# Reading the interface of a minibinder for an HdeA/HdeB family chaperone

The target is an HdeA/HdeB family chaperone from an unclassified Hyphomicrobium.

Target sequence: MPRHSLVAIIPLLCAFSLPASAENAVDATTFTCAELAEVDASGSDSDHFGGAALLSWMAGYHATEDQGTVVDFDGLKEDIQRTVEFCKKNPRIGVYTASEKFMGENATEASSEAIDLATIKCQRIVDTADSNDNEGLGIILMWLAGYYASYAGDKMIDFDKLKTEGYEIGKACAQSRETGLVTVADKFMQRE

Starting binder: MSAEERFEEMMDDLFGPEGDGIAGQLTGNSSSKKRKYSSKNYTQEDYFMSFIDPDYRKRKDKQ

This is the structural model for those sequences.
């Protein structure tokens, strides 16, 4: 007599033996424009923060096709508005696809008010932590994560990895406040 | 609390899998924890500017 009753139990247990993977991660290409439009219309500050973080990652990712670390925040605001308006009209399109149109190839031309993030010193990271501005810190780290992900074409956002990288950047910055933030991020966030 | 302990705590809050931070929001694993990340009526630009300009949050929060 075959042991078919034991085999039936084993297939259920084998479903939990899948190869280890980053469970605290997301494929950036899976976000739909419908989801972004719902976040934009939400009255929840937490939803808005999540949406801002996603869009910051996408802005960083596409920055290599624009002006690198030079960011015109008025221009970025316009590009985000164009992305959101496109999403409202195209709810089944991916947010990544929409962001590619307006934060990369068709990005608003930088003005004289642009800020080069490469001029930001580690002192700013320390001051942000001392003021408990977790949200500002999270937004800049998402932008940097996207920026470095673009060189590898890697659209997976691994939050366990980002947690480790953010900690190492913060620790290094606390020990060298006059060093450039991007110089420190180069050491920890390069994908290769 | 040391600077290292503070940064570790901040990273756990932002990118930990069970928090209401960025990771929780984007993975869909938000918890019912009482702690929440929010700045009243902030847009993506406002979060960026709060990091870039040390006086921005004071001006924005006063209106």
């Amino acid at each position: 007599m075959p042991r078919h009753s034991l085999v039936a139990i084993i297939p259920l247990l084998c479903a939990f033996s899948l190869p280890a993977s980053a469970e605290n991660a997301v494929d950036a290409t899976t976000f739909t424009c419908a989801e972004l439009a719902e976040v934009d219309a939400s009255g929840s500050d937490s939803d808005h923060f999540g949406g801002a973080a996603l869009l910051s990652w996408m802005a960083g990712y596409h920055a290599t096709e624009d002006q690198g670390t030079v960011v015109d925040f008025d221009g970025l605001k316009e590009d985000i508005q164009r992305t959101v308006e496109f999403c409202k009209k195209n709810p089944r399109i991916g947010v990544y696809t929409a962001s590619e149109k307006f934060m990369g190839e068709n990005a608003t031309e930088a003005s004289s008010e642009a800020i080069d993030l490469a001029t930001i010193k580690c002192q700013r990271i320390v001051d942000t932590a001392d003021s408990n501005d977790n949200e500002g810190l999270g937004i800049i780290l998402m932008w940097l994560a996207g920026y470095y992900a673009s060189y590898a074409g890697d659209k997976m956002i691994d939050f366990d990895k980002l947690k480790t990288e953010g900690y190492e950047i913060g620790k290094a910055c606390a020990q060298s406040r006059e060093t450039g933030l991007v110089t420190v991020a180069d050491k920890f966030m390069q994908r290769e | 609390m040391s600077a290292e302990e503070r940064f570790e705590e901040m990273m756990d809050d932002l990118f930990g899998p069970e928090g209401d931070g960025i990771a929780g929001q984007l993975t869909g694993n938000s918890s019912s924890k009482k702690r929440k990340y929010s700045s009243k009526n902030y847009t993506q630009e406002d979060y960026f500017m709060s990091f870039i300009d040390p006086d921005y949050r004071k001006r924005k929060d006063k209106q």

All structures and outcomes here are computed rather than measured, with each effect judged by how a structure predictor scores the interface.

## Helix 3 and the loop before it

What does Y47K+F48Y do to binder helix 3?

It is expected to reduce affinity greatly. In the starting design, which is the first parent sequence, Y47 rests against target F49, A52, E135 and I139, and F48 against target F73, I139 and W143. The candidate cannot be placed reliably. A charge and a hydroxyl probably suit this largely nonpolar surface poorly, though their effects cannot be separated.

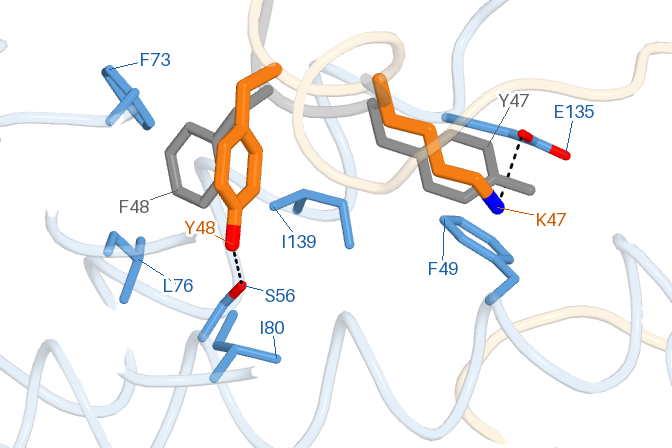
Y47K+F48Y near target F49, F73, E135 and I139, with old side chains gray, new ones orange and target residues blue. The close-ups each come from a single predicted structure, whose polar contacts are dashed; some don't hold up in repeat predictions, and the text doesn't count them.

How does S39D fare in the preceding loop?

The score is about level, so the parent sequence stays. Serine's hydrogen bond to target E135 gives way to a glancing contact with target D45, and binder E45 loses its salt bridge to target K77. Neither lost interaction appears essential.

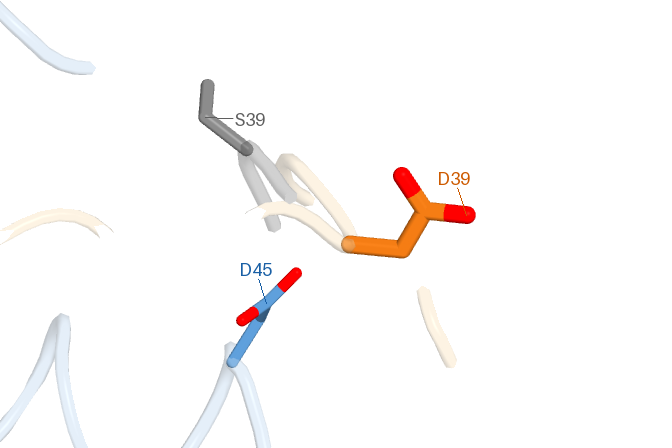
S39D beside target D45, with the old binder laid onto the new pose.

What follows from Y47D+F51Y?

This candidate is inferior by the score and is dropped. Binder F51 had been lodged among target I120, R124, I125, T128, G136, I140 and L181, but no dependable pose remains. Both candidates that put a charge in place of Y47 lose their pose, which suggests that its ring matters, although each carries a second swap.

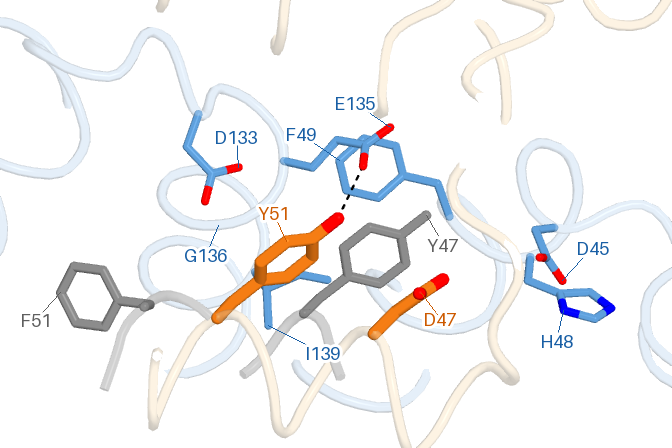
Y47D+F51Y with target H48, F49, E135, G136 and I139.

## The nonpolar contacts of helices 1, 2 and 3

Does I22A+F51L change the prediction?

The pair is predicted to be harmless, but brings no gain and is not kept. In binder helix 2, I22 fits against target F49, A53, G138, M142 and F159, a patch that alanine only grazes. Binder L51 leaves the phenylalanine's site for target F49, E135 and I139. Neither large side chain seems indispensable.

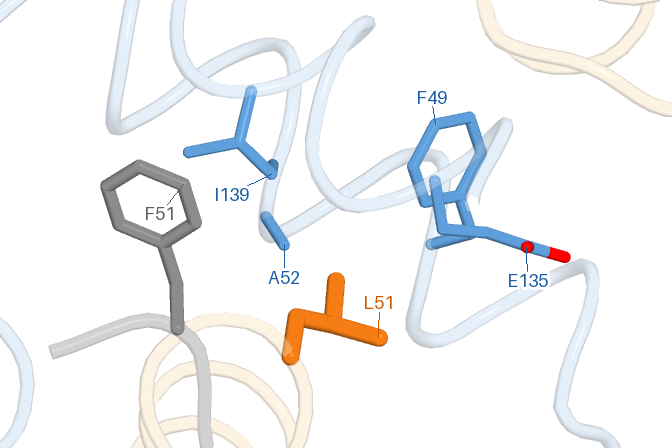
F51L near target F49, A52, E135 and I139, with the old binder overlaid on the new pose.

What happens with F15L+P17V, where helix 1 runs into a loop?

These swaps are predicted to be very harmful and are discarded. Binder F15 nestles among target L141, M142, F159, L162 and K163, and its backbone hydrogen bonds to target N24, which binder P17 also touches. The candidate has no convincing placement. Leucine may underfill the pocket, or the loop may need proline's rigidity.

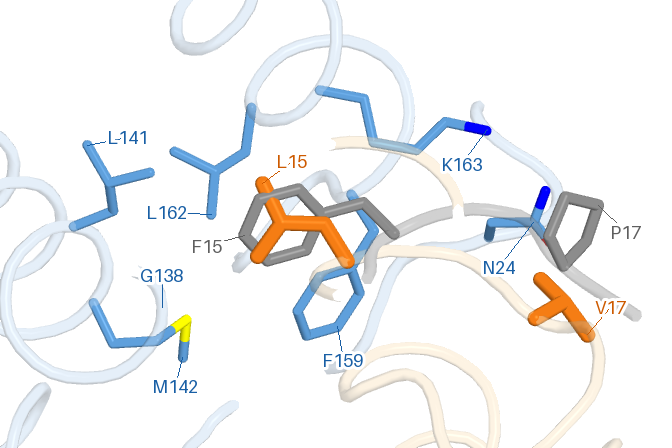
F15L+P17V among target N24, L141, M142, F159, L162 and K163.

How does F51A+I52A compare with the parent sequence?

It is superior by the score and becomes the new parent sequence. Binder A51 keeps the backbone hydrogen bond to target R124 and sits against G136 and I139. Binder A52 still meets target F73 and adds its own backbone bond to R124. Elsewhere, binder K40 gains a salt bridge to target E135, while binder Y42 and Q44 gain hydrogen bonds to target H48 and D40. Smaller side chains may let helix 3 and its loop settle more closely, but the credit belongs to the pair.

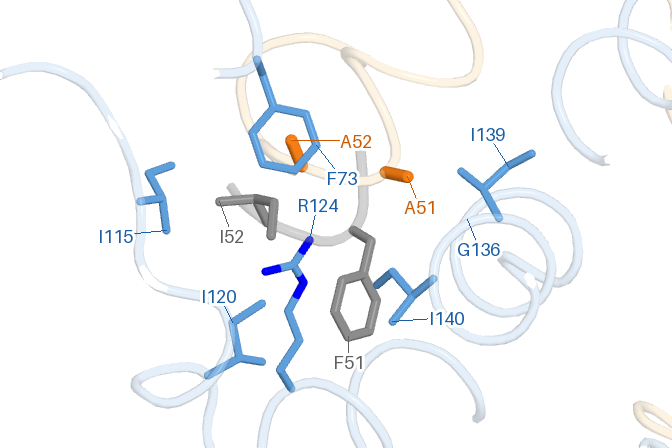
F51A+I52A with target F73, I120, R124, G136, I139 and I140.

## In and around helices 1 and 2

What is the effect of D12E in helix 1?

Predicted affinity is essentially unchanged, and D12 stays. Either acid forms a salt bridge with target K163, whose flexible side chain can probably accommodate the extra length.

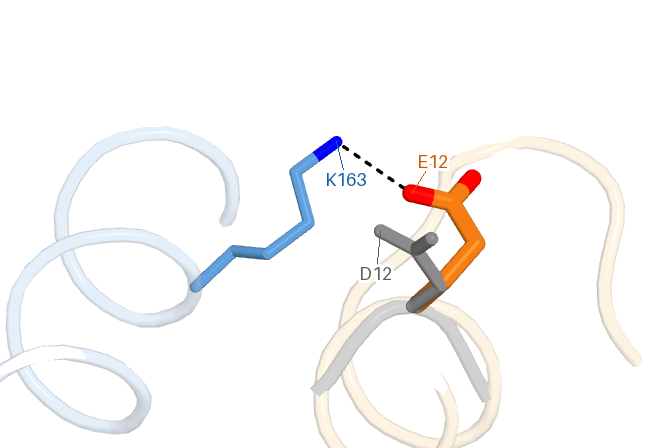
D12E beside target K163.

And what of Q25N in helix 2?

It roughly ties with the parent sequence by the score and is not adopted. Glutamine reaches target S46 and G50, whereas the shorter asparagine reaches only G50. The S46 contact seems to add little.

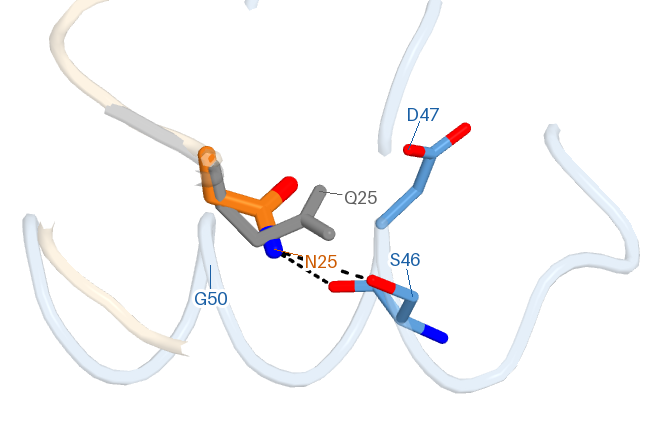
Q25N near target S46, D47 and G50.

How does the binder respond to E4R+R35Q?

The pair is expected to reduce affinity and is set aside. Binder E4 lay against target Y167 and K171, but the pose shifts, leaving R4 by target F31, E35 and V39, with salt bridges to E38 and D47. Binder position 35 trades target S46 for a faint touch on N132, and binder F7 leaves target I125 and A129. Reversing the charge beside K171 may dislodge helix 1, though R35Q could contribute.

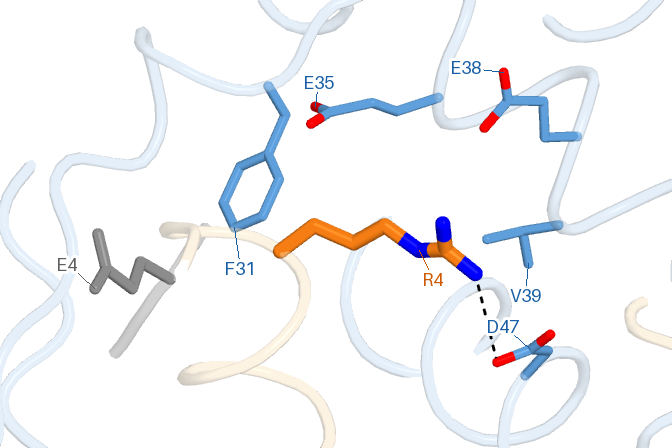
E4R with target F31, E35, E38, V39 and D47, the old binder superposed on the new pose.

What comes of I22R+R57V?

The candidate is far inferior by the score and is rejected, with no trustworthy pose. Binder R57, in helix 4, only brushed target D133, whereas I22 occupied the nonpolar patch around target F49, M142 and F159. Since alanine was tolerated at 22, burying a long, charged side chain is a likelier cause than losing isoleucine.

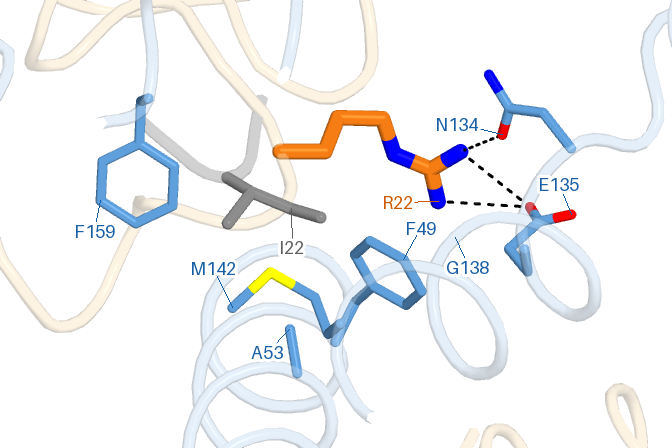
I22R among target F49, A53, G138, M142 and F159.

## The charged edges and connecting loops

What does M49E do in helix 3?

It is expected to enhance affinity and joins the parent sequence. Methionine leaned on target F73 and K77. Glutamate keeps the K77 contact and makes a salt bridge there, which plausibly outweighs repulsion from nearby target D74. Helix 1 also adjusts, with binder R6 pairing with target D130 and binder F7 reaching target V126 and K171.

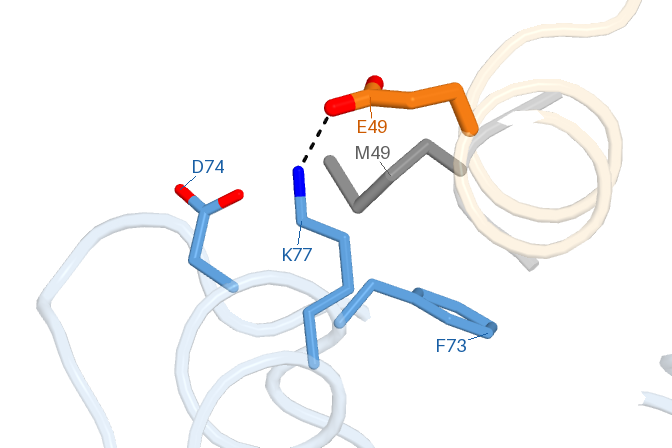
M49E beside target F73, D74 and K77.

Where does A3K+E49D leave the design?

Together the swaps are predicted to be helpful, and both are carried forward. Binder D49 keeps the salt bridge to target K77 and remains near D74. Binder A3 had no steady partner, and K3 lies close to the similarly charged target R177. Binder E45 gains a hydrogen bond to target Q81, but the contacts of the swapped residues do not explain the improvement.

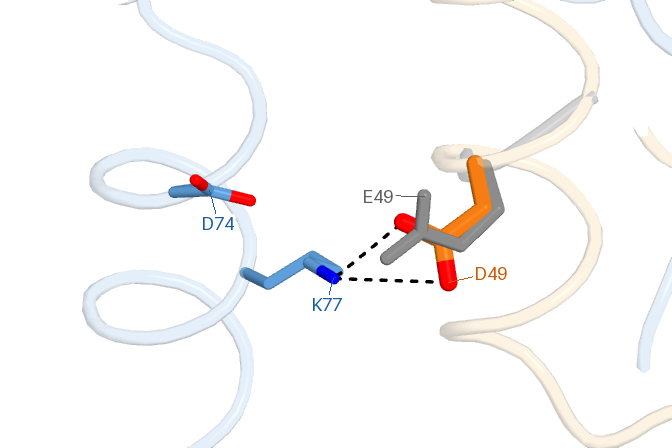
E49D beside target D74 and K77.

How do the loop swaps G16E+S38D turn out?

They are predicted to be harmful, so the parent sequence stands. Both original residues made only light contact. Now binder E16 forms a salt bridge with target K163, and binder D38 hydrogen bonds to target S44, D45 and S46. However, binder F15 loses target L141 and M142, and binder Y37 loses target N134. The new polar bonds may come at the cost of more valuable packing.

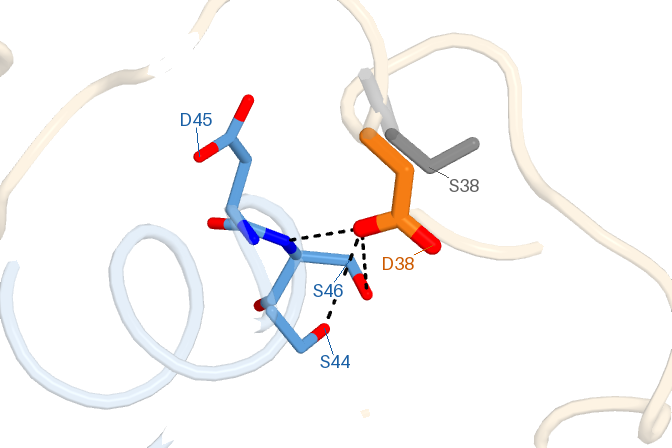
S38D with target S44, D45 and S46.

What does G16D do by itself?

It is expected to leave affinity about the same and is not retained. Where glycine skimmed target N24 and K163, aspartate makes a salt bridge to K163, and binder F15 loses target M142. An acid is thus tolerable at 16, which points tentatively to S38D in the previous candidate, though glutamate may behave differently.

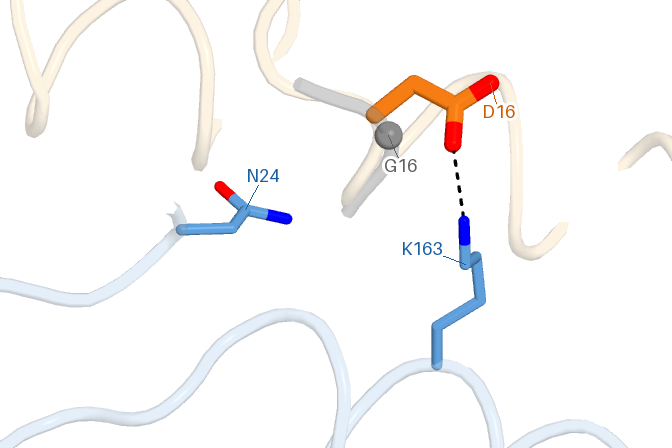
G16D near target N24 and K163.

What results from T43E, just before helix 3?

This swap is expected to reduce affinity sharply, and T43 stays. Both side chains scarcely reach target H48, so the local contacts offer no explanation. The pose shifts, however, and binder F7 loses target Y167, K171 and A174. Threonine often caps the start of a helix, so its role here may be structural.

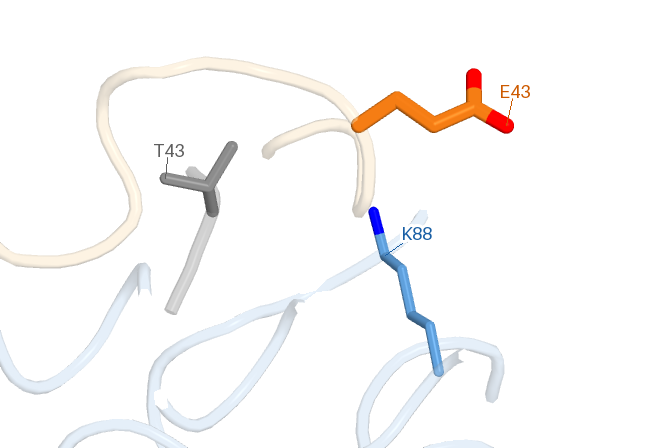
T43E and target K88, with the old binder laid onto the new pose.

How does K3R+R6I affect the start of helix 1?

By the score it makes little difference, and the parent sequence is kept. Binder R6 gives up its salt bridge to target D130, and I6 rests on target A129. Binder R3, still near target R177, takes over the D130 bridge, so the changes may offset each other.

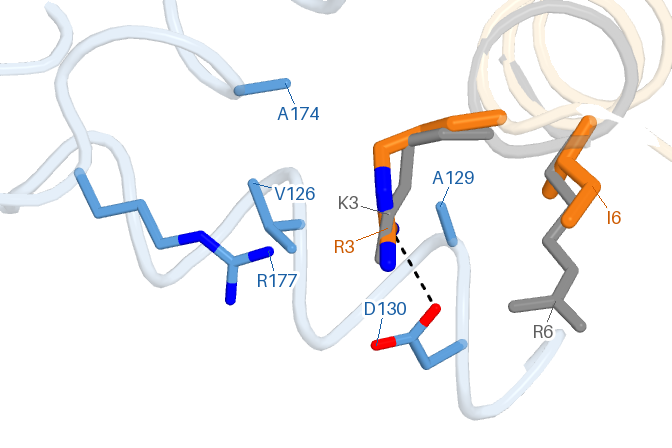
K3R+R6I with target V126, A129, D130, A174 and R177.

## The whole interface

The best design comes from the A3K+E49D candidate. Relative to the start it carries A3K+M49D+F51A+I52A, and it is far superior by the score, with a confidently predicted interface.

Final binder: MSKEERFEEMMDDLFGPEGDGIAGQLTGNSSSKKRKYSSKNYTQEDYFDSAADPDYRKRKDKQ

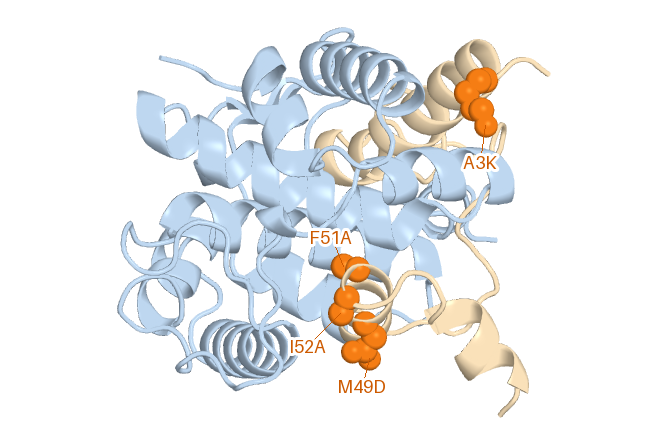
The final complex, with the target pale blue, the binder pale orange and side chains that differ from the start as orange spheres.

The predictions favor a binder that covers the target's nonpolar surfaces with hydrophobic side chains. Binder F15 fills the pocket around target L141, M142 and F159, while binder Y47 and F48 cover target F49, F73 and I139. These rings look worth keeping, although each was changed only in a pair. Binder F7, M10, M11, L14 and L26 add extensive modelled packing but were never swapped. Size is not always rewarded: position 22 accepts isoleucine or alanine, and alanines at 51 and 52 together outscore the larger originals.

At the edges, the predictions favor an acid at binder position 49 facing target K77, accept either acid at 12 facing target K163, and support keeping binder T43 and probably E4. They argue against charges at binder positions 22 and 47, and against adding salt bridges or hydrogen bonds that pull binder F7 or F15 away from their nonpolar partners.